User: What surface does this nanobody cover on its target, the replicative helicase inhibitor G39P N-terminal domain-containing protein from Gammaproteobacteria?

Target: MKTPDYYRQKAADSIPTEDHVTAINQMFTEFQLAYHNQFHKAFSDDQKIIMAKQLWAKTLSDLSPDRIISATRRAIKESEYLPTLHTIRKFSEPVLEEMGLPDAYNAYLEACRAATPKIEQRWTHPAIYLAGSASDWFFLANSIETRAFPVFKRNYAILCERVMRGESLELPIHKAIPETINHSLSNEERKDRLHALRQELDI

Starting nanobody: QWQLVESGGGLVQAGGSLRLSCTASGFTFSPDIMGWYRQTAGNEREWVAFITSSGTEFYADSVKGRFTISRDNAKNTVYLQMNSLKPEDTAVYYCAALDDYINVTSWGQGTPVTVSS

The two are predicted to dock like this:
């Protein structure tokens, strides 16, 4: 069912869902519990609370309800003051830990400790292997940490930024292993290769 | 603090239209939330509409479908297009800058609007 014409005006802010309204209500409940006196000073009027919830729900409608709640809890943990919309947006940005990216030093240690052949190992995240590869595996193996870690750290940071922007990184198994054996093949690619082999063998 | 200057008020017949403007000055950046309130004699100021810097619009039930708020961030100006005006819309209209808690941080001087029968 179409809403009235004034709801058609902006693509940047979608109409809040029931799940978004629930997340905003929980956010305000957690603000009240965490900031008690500050909350009551800011929202001394029930009508202001209703209007603020509507504003916040609509303004944050581009975020998933789970992201709204996680941002709320991070903001409460980090801030002595009642959060603003800007604060909630700041804490809604993903962190490296959420993306499965360890800190640079632990990533460096994992890269250095991984057995040969490096590409065949179980990596915590593909970025670690790719950073090691970009840093030259021979250099990492044959240099002291004070020389090797800065090079690895720089390459790893670049890859982390790409992941934070939403890029999916993959291990280059397809390129390092003969095409007859490939662990990174998709299910559809596996089906196609099996089908081709069966046709060749007339089965 | 923002200095807010309203314009565009006046006398109009019922069913007519008016466009109010409010220009914010004294700062390089637009306020995050701007809006309009109105006040009739003997009553408290009543909320009419808000708009965020990203263009998200909010309206009081009494004006939905008839009023449209918009803003031009480059000019630090907010507009209220008032259509299908009713005598009940007669009031002094105030521009406001607001914080995230819907508290008014700055008021304009007000522009009177009269809607005759």
């Amino acid at each position: 069912m179409k809403t009235p014409d004034y709801y058609r005006q902006k693509a940047a802010d979608s109409i809040p869902t029931e799940d978004h309204v629930t997340a905003i209500n929980q956010m305000f409940t957690e603000f009240q519990l965490a900031y008690h006196n500050q909350f009551h000073k800011a929202f001394s009027d029930d009508q202001k609370i209703i209007m603020a919830k509507q504003l916040w729900a609509k303004t944050l409608s581009d975020l998933s309800p789970d992201r709204i709640i996680s941002a709320t809890r991070r903001a409460i943990k980090e801030s002595e003051y009642l959060p603003t919309l800007h604060t909630i947006r700041k804490f809604s940005e993903p962190v490296l830990e959420e993306m499965g990216l360890p800190d640079a030093y632990n990533a460096y240690l994992e890269a250095c400790r991984a057995a040969t052949p490096k590409i065949e190992q179980r990596w915590t995240h593909p970025a670690i292997y790719l950073a090691g590869s970009a840093s030259d595996w021979f250099f990492l193996a044959n240099s002291i940490e004070t020389r090797a870690f800065p090079v690895f750290k720089r390459n790893y940071a670049i890859l982390c930024e790409r992941v934070m922007r939403g890029e999916s990184l993959e291990l280059p198994i397809h390129k390092a292993i003969p095409e007859t054996i490939n662990h990174s093949l998709s299910n559809e690619e596996r089906k196609d290769r099996l089908h081709a082999l069966r046709q060749e063998l007339d089965i | 603090q923002w200095q807010l200057v309203e314009s565009g008020g006046g006398l109009v017949q019922a069913g007519g239209s008016l466009r109010l403007s409010c220009t914010a000055s004294g700062f390089t950046f637009s306020p995050d939330i701007m809006g309009w309130y109105r006040q009739t004699a003997g009553n408290e100021r009543e909320w009419v509409a808000f708009i965020t810097s990203s263009g998200t619009e909010f309206y009081a039930d009494s004006v939905k479908g008839r009023f449209t708020i918009s803003r031009d961030n480059a000019k630090n100006t907010v507009y209220l297009q008032m259509n299908s005006l009713k005598p009940e819309d007669t009031a002094v209209y105030y521009c406001a800058a607001l914080d995230d808690y819907i508290n008014v941080t700055s008021w304009g001087q007000g522009t009177p609007v009269t809607v005759s029968s």

Reply: It covers a largely helical surface, including target M51, L55 and W56, and the loop around target L82. Every structure here, and every gain, loss or tie, is computed rather than measured. Numbering runs sequentially along each chain, and each candidate is compared with its parent, the best design so far.

User: What does F to Y at position 58 do?

Reply: Binder F58, in CDR2, lies against target Q54, L55 and K58. The candidate ranks worse. It has no reliable pose, so a poor fit for the added hydroxyl is only a guess.

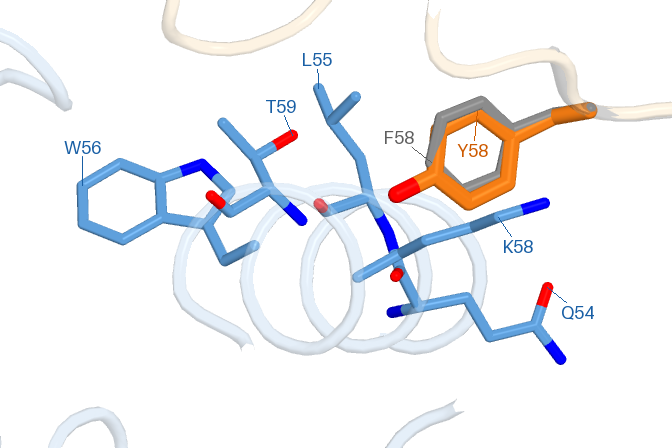
F to Y at position 58 is overlaid on the parent's pose near target Q54, L55 and K58, with the old side chain gray, the new orange and the target's residues blue. In every panel, a dashed line is a polar contact in that particular model; a bond that most other predictions lack is treated as absent in the text.

User: And I to W at position 102?

Reply: Binder I102, in CDR3, touches target M51, A52 and L55. Tryptophan is predicted to be deleterious. Its placement is uncertain, but the double ring may be too bulky for this nonpolar patch.

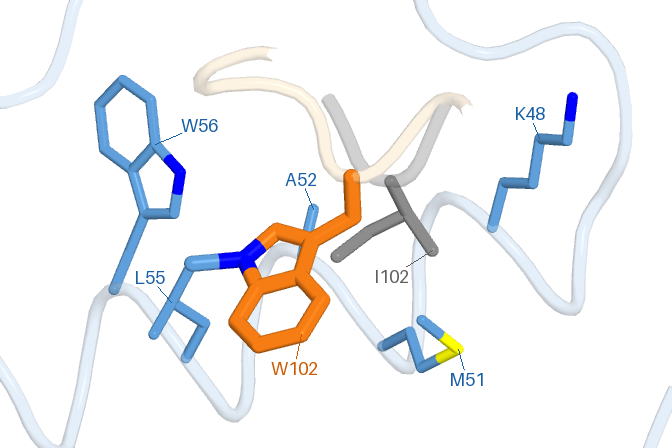
I to W at position 102 appears with target M51, A52 and L55.

User: What about D to N at position 100?

Reply: In CDR3, binder D100 hydrogen-bonds through its backbone to target W56, and both touches target L85 and bonds to its backbone. The candidate underperforms in silico. No dependable pose emerges; perhaps the amide accepts a hydrogen bond less well than the carboxylate.

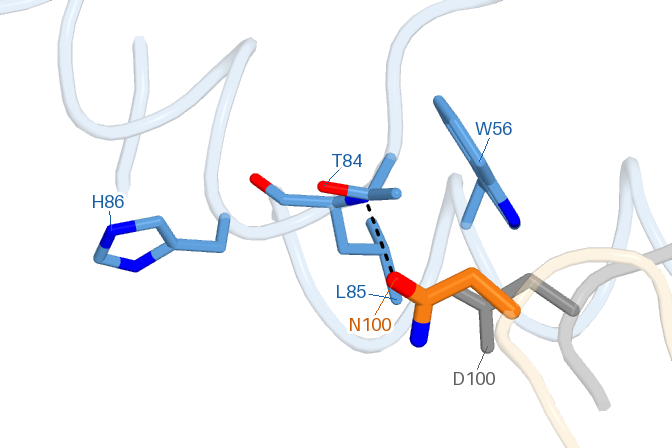
D to N at position 100 appears with target W56 and L85.

User: How does I to F at position 102 fare?

Reply: This candidate replaces the isoleucine beside target M51, A52 and L55, and is predicted to bind worse. The new contacts are unclear, but hydrophobicity alone seems insufficient here.

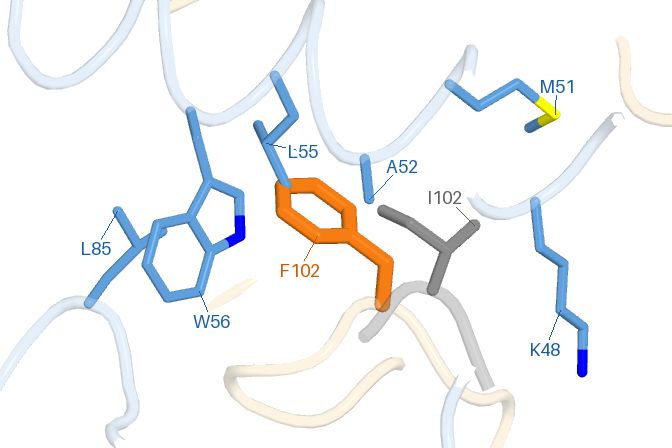
I to F at position 102 is overlaid on the parent's pose beside target M51, A52 and L55.

User: And F to V at position 50?

Reply: Binder F50 in CDR2 meets target M51, as does framework W47. Valine ranks worse. It gives no trustworthy pose, and may be too short to cover the methionine.

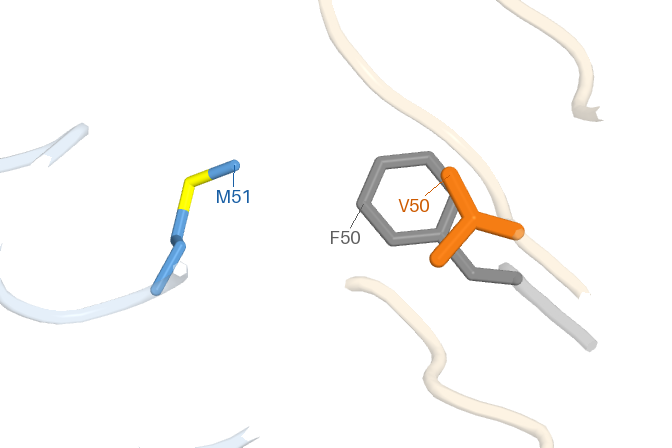
F to V at position 50 is shown with target M51.

User: What about G to W at position 55 with E to G at position 57?

Reply: In CDR2, binder G55 makes no consistent contact with the target, while E57 hydrogen-bonds through its backbone to target K58. The pair is predicted to be neutral, so the parent stays. The tryptophan finds no lasting partner, G57 only grazes target K58, and binder Y101 gains contact with target W56. Losses and gains may cancel.

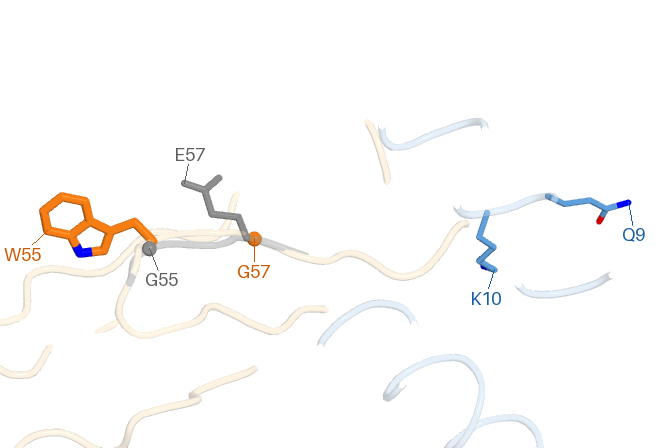
G to W at position 55 and E to G at position 57 appear with target Q9 and K10.

User: What does I to F at position 33 do?

Reply: Binder I33, in CDR1, just brushes target L55. Phenylalanine underperforms in silico. The pose is unresolved, though a rigid ring could crowd this spot.

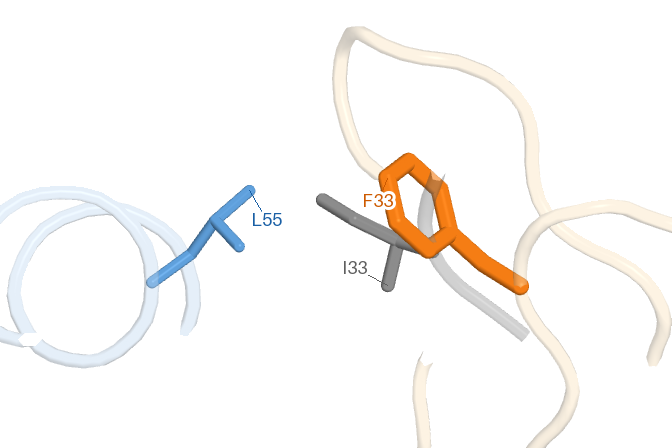
I to F at position 33 is shown with target L55.

User: And I to Q at position 102?

Reply: The parent's isoleucine rests on target M51, A52 and L55. Glutamine ranks worse. It cannot be placed reliably, but a polar amide plausibly suits these nonpolar neighbours poorly.

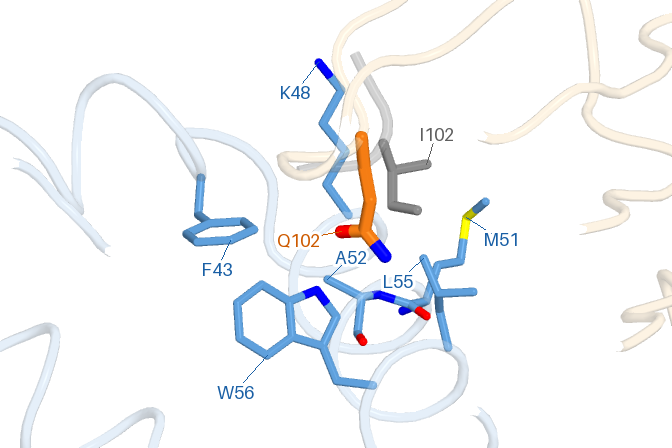
I to Q at position 102 is overlaid on the parent's pose near target M51, A52 and L55.

User: How about F to L at position 58?

Reply: The binder's ring contacts target Q54, L55 and K58. With leucine, the candidate is predicted to bind better and becomes the parent. L58 keeps target Q54 and L55, and binder I33 now meets L55 while I102 loses it. Binder Y101 also loses its hydrogen bond to the target P83 backbone. A smaller aliphatic side chain may settle against this helix more easily than either ring.

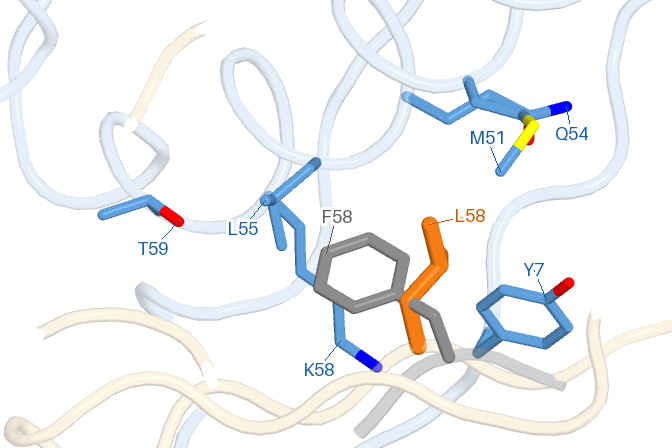
F to L at position 58 appears with target Q54, L55 and K58.

User: What about T to Q at position 56 with I to E at position 102?

Reply: In this parent, CDR2 residue T56 touches target K58 and T59, and binder I102 touches target A52. The candidate ranks far worse. There is no reliable pose. Burying a charge at 102 could be costly, but neither substitution is tested alone.

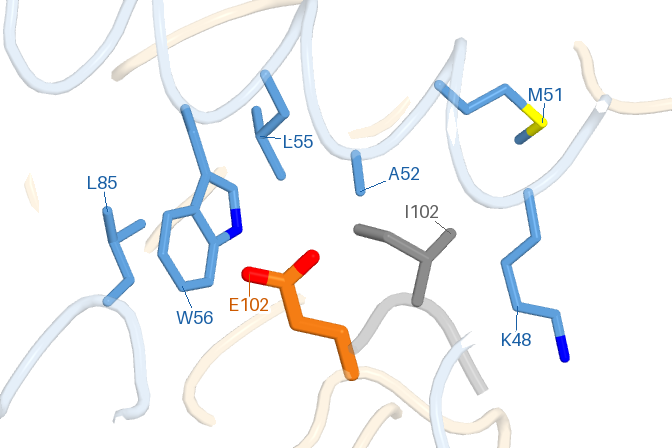
I to E at position 102 is overlaid on the parent's pose near target M51 and A52.

User: And T to H at position 52?

Reply: Binder T52, in CDR2, sits against target L55. The histidine candidate is predicted to bind far better and is carried forward. H52 reaches both target L55 and L85, so its ring may bridge the two parts of the site. Binder T56 adds contact with target L55 and a hydrogen bond to T59, while binder D100 trades packing against target T84 for W56.

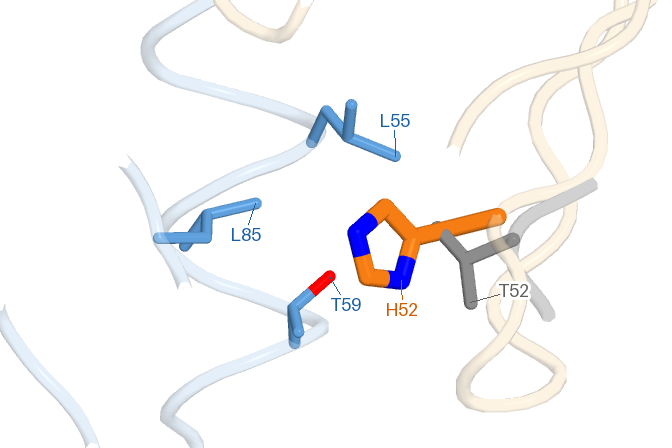
T to H at position 52 is shown with target L55, T59 and L85.

User: How about S to K at position 54 with L to Y at position 58?

Reply: In CDR2, binder S54 skims target T59, and binder L58 rests on target Q54 and L55. The pair underperforms in silico by a wide margin. The nanobody adopts another pose, with Y58 against target T59, L85 and R89, and K54 just reaching target H86. Tyrosine may fit the original site poorly, as its earlier result suggests, but the lysine could also contribute.

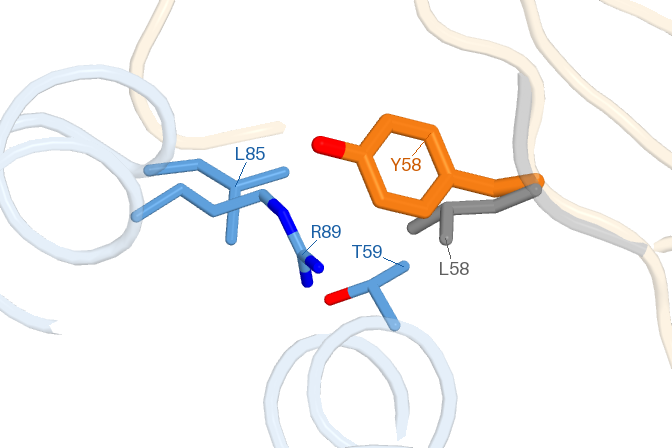
L to Y at position 58 appears with target T59, L85 and R89, with the parent overlaid on the candidate's pose.

User: What does N to D at position 103 do?

Reply: Binder N103, in CDR3, hydrogen-bonds to target K48 and the backbone of A42. The substitution is predicted to be deleterious. Aspartate forms a salt bridge with K48 but loses the A42 bond, probably because it lacks asparagine's donor group.

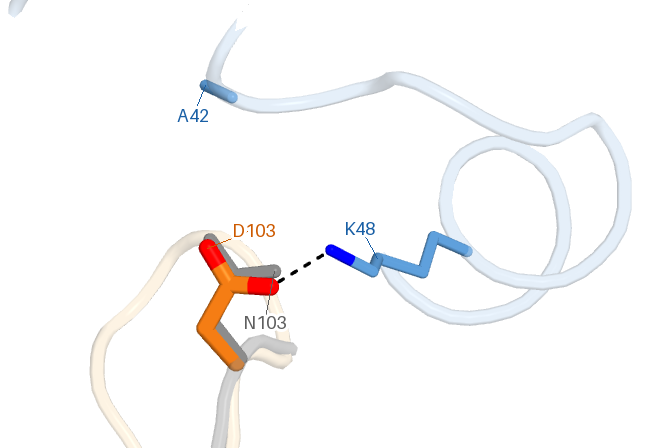
N to D at position 103 is shown with target A42 and K48.

User: And I to V at position 33 with T to D at position 105?

Reply: Binder I33 leans on target L55, while T105, in CDR3, has no regular partner on the target. The candidate outperforms the parent in silico, and both substitutions are kept. V33 only brushes target L55, and D105 still makes no lasting contact. The contacts do not explain the gain, and neither substitution can be credited alone.

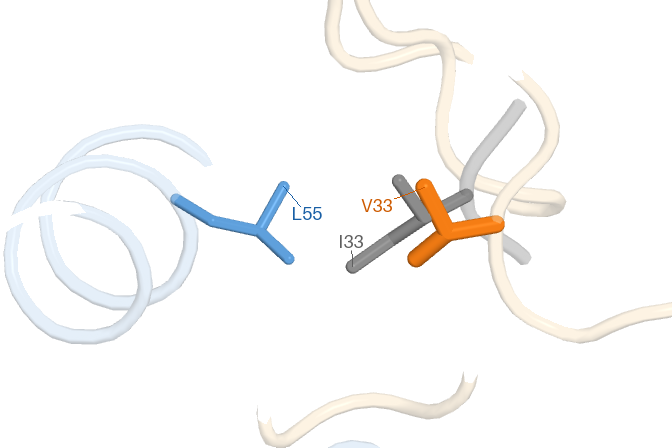
I to V at position 33 appears with target L55.

User: What about S to T at position 54 with D to S at position 100?

Reply: Binder S54 grazes target T59, while binder D100 both touches and hydrogen-bonds to target W56 and L85. This candidate ranks worse. In a shifted pose, T54 still only grazes T59. S100 keeps both hydrogen bonds but lies against target T84 instead of W56 and L85, and binder Y101 also meets T84. Losing the carboxylate may matter, as with asparagine, though the two substitutions are not separated.

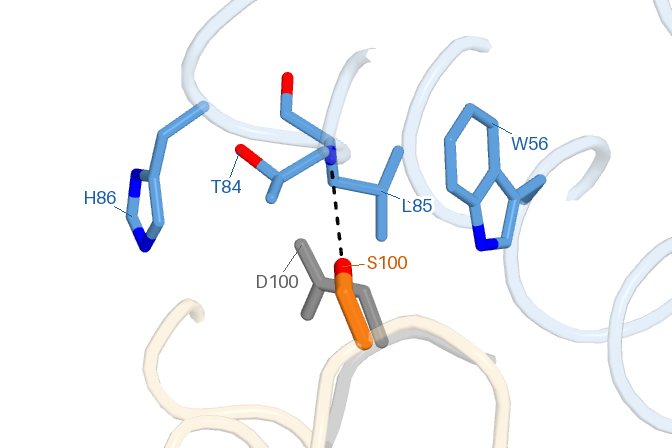
D to S at position 100 is shown with target W56, T84 and L85.

User: Which design ranks best overall?

Reply: It carries I to V at position 33, T to H at position 52, F to L at position 58 and T to D at position 105. It is predicted to bind far better than the start, with a confidently modelled interface.

Final nanobody: QWQLVESGGGLVQAGGSLRLSCTASGFTFSPDVMGWYRQTAGNEREWVAFIHSSGTELYADSVKGRFTISRDNAKNTVYLQMNSLKPEDTAVYYCAALDDYINVDSWGQGTPVTVSS

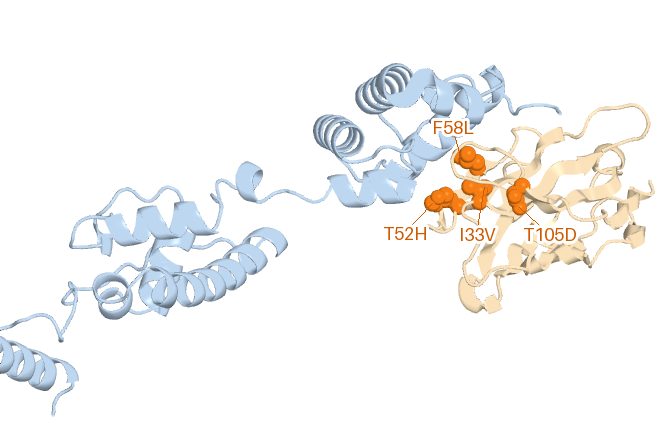
The whole final complex shows the target in pale blue and the binder in pale orange, with side chains that differ from the start as orange spheres.

User: What does this target want from a binder?

Reply: The predictions favor nonpolar side chains of well-matched size along the target helix: binder W47 and F50 over target M51, isoleucine at 102 against target M51 and A52, and leucine at 58 against target Q54 and L55. Histidine at 52 spans target L55 and L85, while binder T56 and the E57 backbone hydrogen-bond to target T59 and K58.

In CDR3, they favor aspartate at 100 beside target W56 and L85, and asparagine at 103 for both target A42 and K48. Binder Y101, never varied, nestles among target A42, F43, W56, L82 and P83 and bonds to the backbone of the last two.

They disfavor aromatic rings at binder positions 33, 58 and 102, a polar side chain at 102, valine at 50, removing the charge at 100 and adding a negative charge at 103.